Interviewer: The target is a CdiI immunity protein domain-containing protein from Flavobacteriales: MKRYRLLTKEELDAVRPEFVRYLASEGLAADDWKEKLAHHPEEVQECLEEFSQRFWEGATSAIKCIEHTPSEGDLWMFQFEETEALLIRCVRRGDDITWSQGGKKFEQEARGQEIFQLLEQGAKPFDPERFKACHEEMKAATSPGR

The starting minibinder is: MKLSKKQFQRILIIKLLSSGGDKEEKVKTFKAAIEYLKENYPELFEEFKDEVIELIKIFLNSDISN

Folding the sequences together gives this model.
Amino acid sequence: MKRYRLLTKEELDAVRPEFVRYLASEGLAADDWKEKLAHHPEEVQECLEEFSQRFWEGATSAIKCIEHTPSEGDLWMFQFEETEALLIRCVRRGDDITWSQGGKKFEQEARGQEIFQLLEQGAKPFDPERFKACHEEMKAATSPGR
Amino acid sequence: MKLSKKQFQRILIIKLLSSGGDKEEKVKTFKAAIEYLKENYPELFEEFKDEVIELIKIFLNSDISN
């Protein structure tokens, strides 16, 4: 039941205080962890897997909007709700700007994995107020409404 | 220790997302994140300093304005 990959060594080092807190919540002090590292590699792996699942689930649940630029001039902006995401895409080629809009529905349990996949591709959190502004800009440019 | 820019950006994002608490605690956490990056990845921090600062401003402005 692996929804997320393990934290890398560099990622785990960056959140070591959170990991120590997690170990304490499981009844493991630092000396207990050192003993497991030396003598119980399967228990270490299981602990790292469980912490990584909890960490990524928590981190992705804190994200409302995310942006991604898969290639120069191609900007993807997402707004995530519990079971759906709105996509706004802005493609710039020279002086030409093309807007498009999309959406995706997913099970509530899959929301974190959807966001995590984007993070893996190099996407980053995006200000929801800027998303709203970009959405209004798109509406003004493509469909003044009737 | 050599990371790609993408890996460095992810470390920064993880540090900022792991913060909690009220506004004052978040500011302290963001300052600690800068110190962490400068200490552990000094060459990447200096090379991409403007991008690091901009990402941190985005997170701080988002949290502060809410």

Designer: Every structure and binding effect here is computed, with nothing measured.

Interviewer: With binder mutations L3P and Y41R, is binding tightened or loosened?

Designer: Greatly loosened, the prediction says. In the parent, the best design so far, L3 rests against target E10 and Y41 grazes it. With both loop residues changed, the binder has no reliable placement, and neither mutation can be singled out.

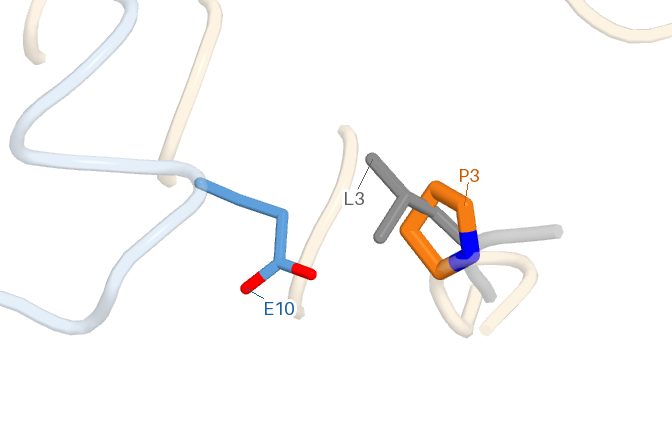
L3P beside target E10, with the old side chain gray, the new one orange and the target blue. In every panel, a dashed line is a polar contact in that particular model; some don't hold up in repeat predictions, and the text doesn't count them.

Interviewer: Should I prioritize a candidate with I13V, L17Y and Y41Q?

Designer: No, predicted binding falls. In the parent's first helix, I13 meets target K124 and P125, and L17 meets target A59 and I63. The candidate cannot be placed confidently, so disturbed packing there is only a guess.

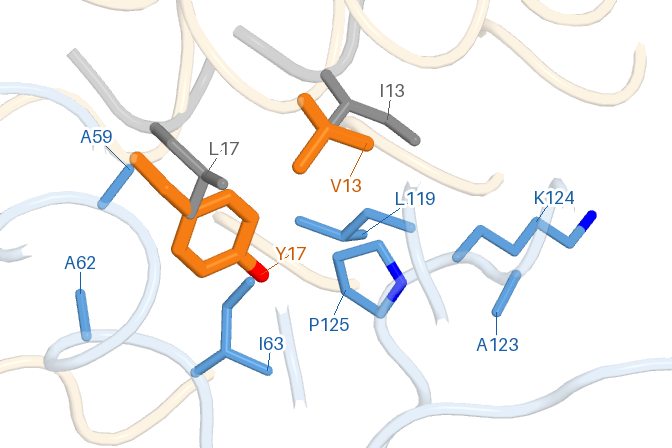
L17Y and I13V with target A59, I63, K124 and P125.

Interviewer: Would I14T with S18V bind less well than the parent?

Designer: Yes, far less well in the prediction, with no dependable binding position. On the first helix, I14 nestles among target E11, V15, F55 and W56, while S18 hydrogen-bonds to target E18. Threonine is less hydrophobic and valine lacks a hydroxyl, so either could hurt.

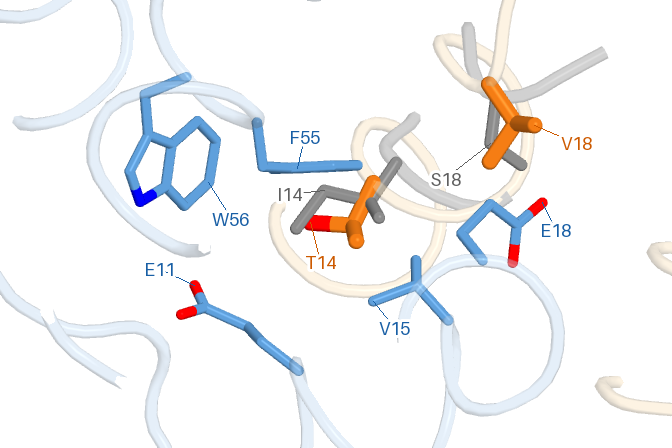
I14T and S18V with target V15, E18, F55 and W56.

Interviewer: Does I13V alone tighten or loosen binding?

Designer: It is predicted to loosen it. Valine keeps target P125 but loses K124, and binder R10 loses its hydrogen bond to the target's L119 backbone. The shorter side chain probably underfills this spot.

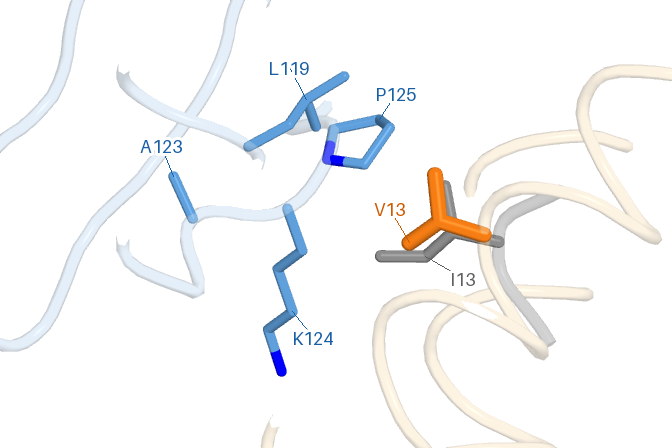
I13V with target L119, K124 and P125.

Interviewer: Should I prioritize I13Y?

Designer: No, expected binding drops. Tyrosine still touches target K124 and P125, but binder Q9 loses its hydrogen bond to the target's G122 backbone. Taken with valine, this suggests a space sized for isoleucine.

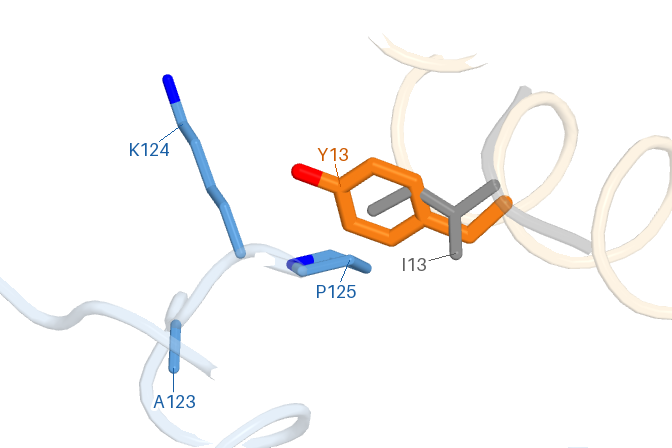
I13Y with target A123, K124 and P125.

Interviewer: Would I58T bind less well than the parent?

Designer: No, it is predicted to bind far better, and becomes the parent. Isoleucine at this third-helix position has no consistent target contact, whereas threonine settles against target F126 and D127. A smaller side chain may let the helix approach that loop.

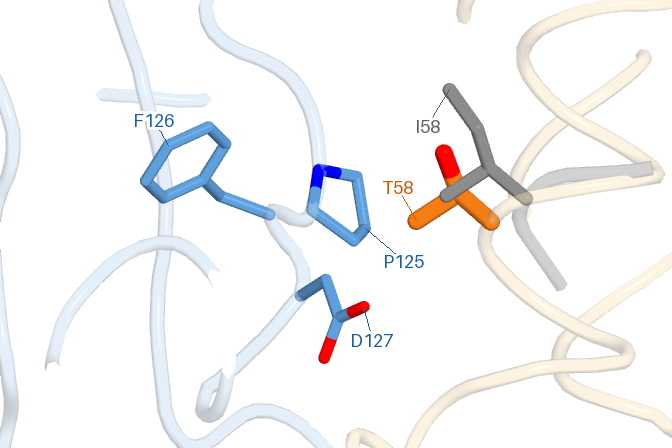
I58T with target P125, F126 and D127.

Interviewer: With L17S, K31I and I64E, is binding tighter or looser?

Designer: Seemingly neither, as modelled, so the parent stays. Binder S17 keeps target A59 but loses I63, and position 31 in the second helix stays out of contact. Binder E64 sits near the like-charged target E129, while binder E54 gains a salt bridge to target R130, so the effects may cancel.

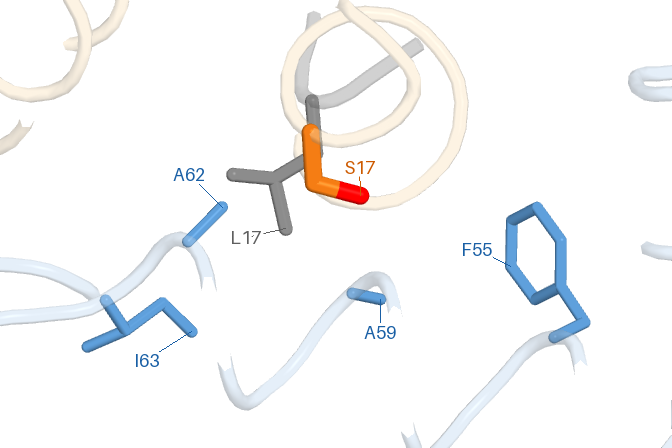
L17S with target A59 and I63.

Interviewer: Is L17S with S18L worth prioritizing?

Designer: Yes, predicted binding rises, and both carry forward. Binder position 18 trades its hydrogen bond to target E18 for packing against target E18 and F55, while S17 again keeps only target A59. Leucine's hydrophobic surface plausibly helps, though it is never tested alone.

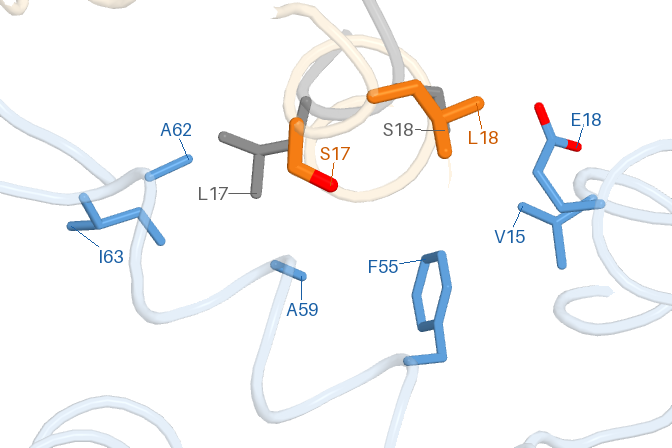
L17S and S18L with target E18, F55, A59 and I63.

Interviewer: Would T58V bind less well than this parent?

Designer: No, about as well by prediction, and threonine stays. Valine keeps the packing against target P125, F126 and D127 without threonine's hydrogen bond to the D127 backbone. Shape seems to matter more than the hydroxyl.

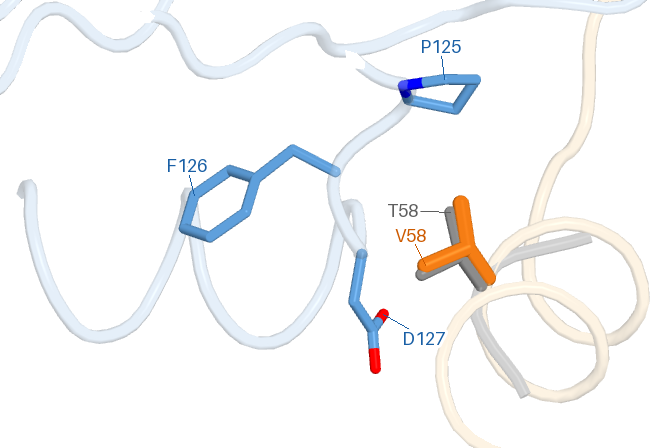
T58V with target P125, F126 and D127.

Interviewer: Do K6R, I11V and N66Y tighten or loosen binding?

Designer: They loosen it sharply in the prediction. In the first helix, R6 lacks lysine's hydrogen bond to the target's E120 backbone, and V11 keeps target E11 and A14 but loses E10. The binder's last residue makes no lasting contact either way. The helix losses are plausible causes, but cannot be separated.

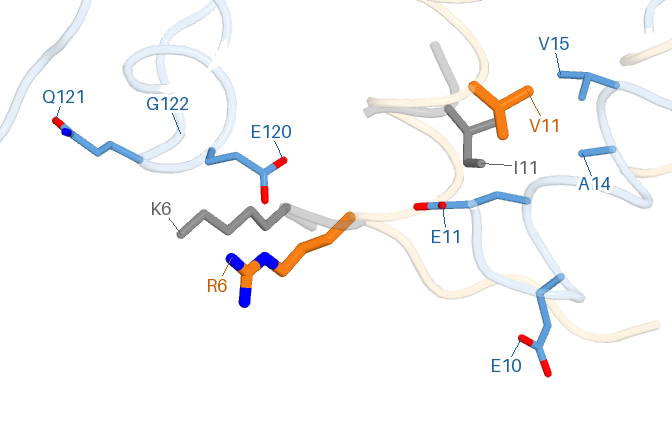
I11V and K6R with target E10, E11, A14 and E120.

Interviewer: Should R10H be a priority?

Designer: No, computed binding falls steeply. This first-helix arginine forms salt bridges with target E11 and E120 and leans on target W56. Histidine touches target E120 and hydrogen-bonds to the L119 backbone, but forms neither bridge, probably because it is shorter and mostly uncharged.

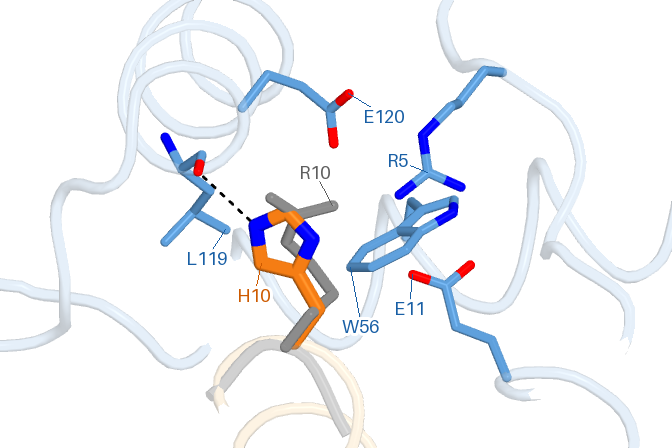
R10H with target E11, W56, L119 and E120.

Interviewer: Would K6I with N61K bind less well?

Designer: No, predicted binding is similar, and the parent stays. Binder position 6 swaps its hydrogen bond to target E120 for packing against G122. In the third helix, K61 replaces a hydrogen bond to target D127 with a salt bridge, but binder T58 loses its hold on that residue, perhaps offsetting the gain.

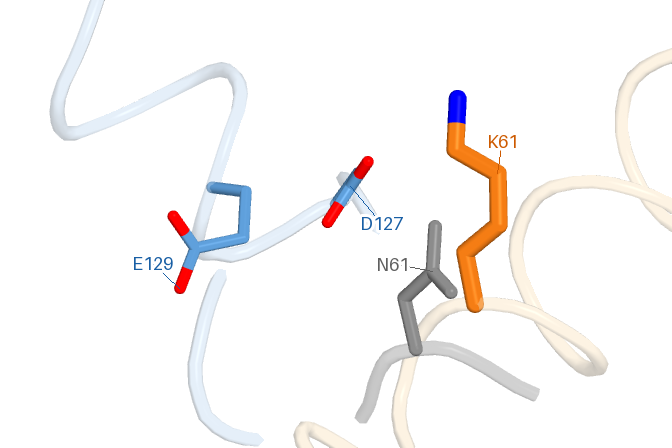
N61K with target D127 and E129.

Interviewer: With K6N, I13M and T58F, is binding tightened or loosened?

Designer: Much loosened, by prediction, leaving no trustworthy arrangement. Phenylalanine may be too bulky where T58 fits against target P125, F126 and D127. However, the binder residues touching target E120 and P125 from the first helix change too.

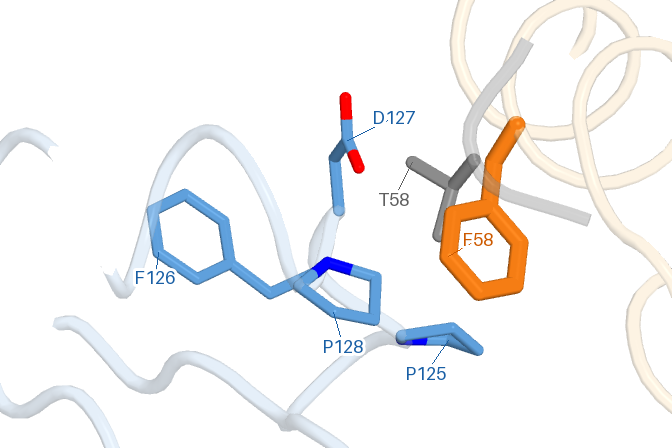
T58F with target P125, F126, D127 and P128.

Interviewer: Should I prioritize G20K, E43D and F59Y together?

Designer: Yes, expected binding rises, making this the parent. Binder positions 20 and 43 have no stable target contact before or after. Third-helix Y59 keeps target P125 but loses I63. Elsewhere, binder Q9 gains a hydrogen bond to the target's A123 backbone and binder I64 meets target A62, while binder K6 and T58 lose hydrogen bonds. These exchanges don't clearly explain the gain.

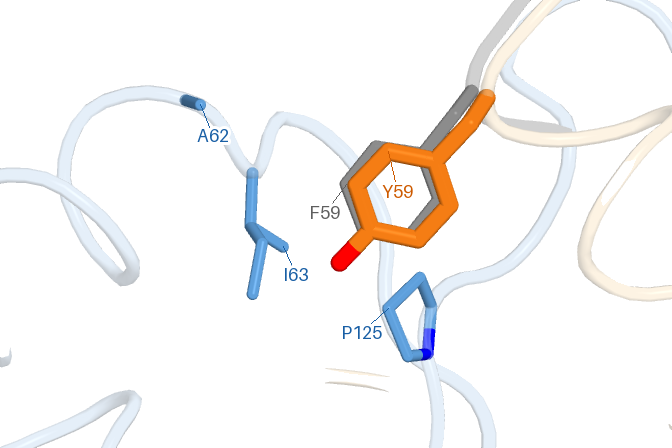
F59Y with target A62, I63 and P125.

Interviewer: Would K15L bind less well than the parent?

Designer: Yes, far less well as modelled, with no convincing fit. First-helix K15 lies against target A14 and hydrogen-bonds to its backbone. Leucine's side chain cannot donate such a bond, which may explain the loss.

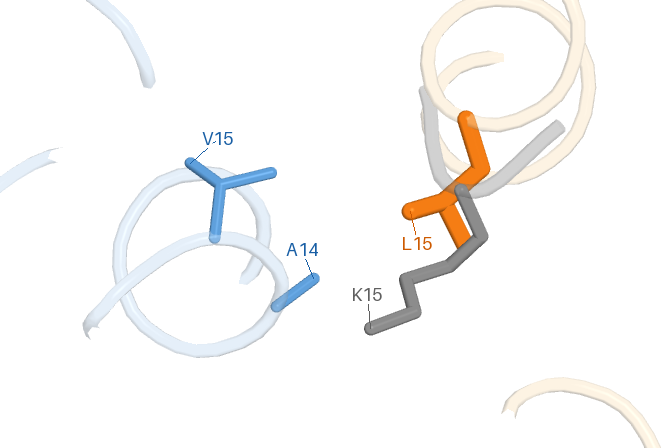
K15L laid onto the parent's pose, with target A14 and V15.

Interviewer: Combining K15L with N61K and S62I, is binding tighter or looser?

Designer: Far looser in the prediction, and the placement is again uncertain. In the parent, N61 hydrogen-bonds to target D127 and loop residue S62 only brushes target P128. Changing them doesn't rescue K15L, which could account for the drop by itself.

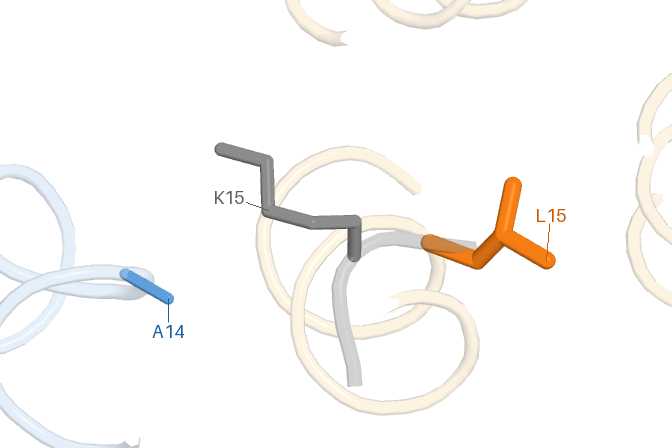
K15L with target A14.

Interviewer: Should I prioritize T58V on the current parent?

Designer: There is no particular reason to, since predicted binding is about unchanged. Valine keeps target P125 and F126 and adds D127, while binder R10 loses its salt bridge to target E11. Threonine stays, though the two again look interchangeable.

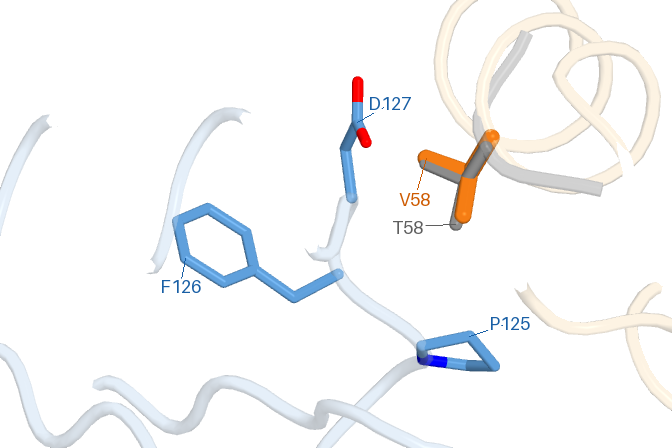
T58V with target P125, F126 and D127.

Interviewer: Would a candidate with K15I, T58R and N61Y bind less well?

Designer: Yes, it is expected to bind much less well, and its position is unresolved. It replaces the side chains that hydrogen-bond to target A14 and D127, and puts a long, charged arginine where threonine meets target P125 and F126. Any of these could contribute.

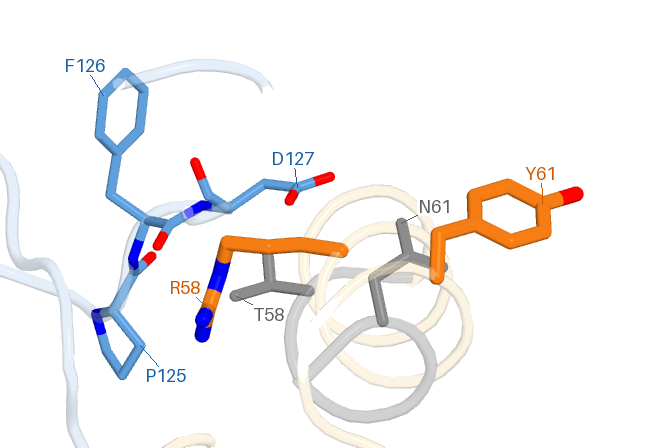
T58R and N61Y laid onto the parent's pose, with target P125, F126 and D127.

Interviewer: Which candidate is best overall?

Designer: The one carrying L17S, S18L, G20K, E43D, I58T and F59Y. It is predicted to bind far better than the start, with a confidently modelled interface. Its sequence is: MKLSKKQFQRILIIKLSLSKGDKEEKVKTFKAAIEYLKENYPDLFEEFKDEVIELIKTYLNSDISN

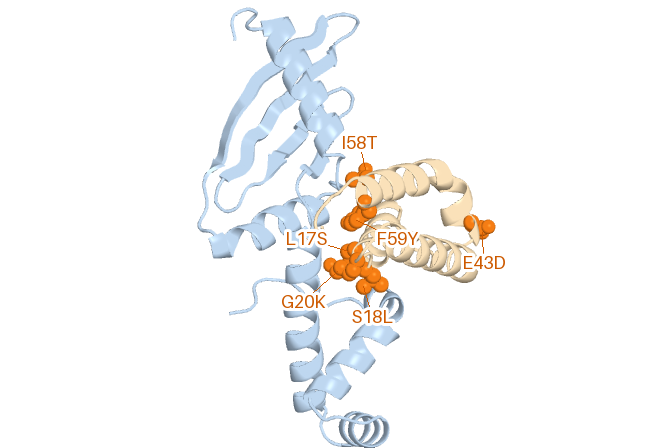
The final complex, with the target pale blue, the binder pale orange and side chains that differ from the start as orange spheres.

Interviewer: What does this target want from a binder?

Designer: On the binder's first helix, the predictions favor arginine at 10 to bridge target E11 and E120, isoleucine at 13 against target K124 and P125, and lysine at 15 to reach the target's A14 backbone. Hydrophobic I11, I14 and L18 on the binder cover the target's helical surface around E11, V15, F55 and W56, though their support comes only from combined mutations.

On the third helix, the predictions favor a small, branched threonine or valine at 58 against target P125 and F126. Beside it, the best binder has aromatic Y59 on target P125 and polar N61 at target D127.

They argue against histidine at binder position 10, valine or tyrosine at 13, leucine at 15 and isoleucine at 58. Still larger residues at 58 also look risky, although they appear only alongside other mutations.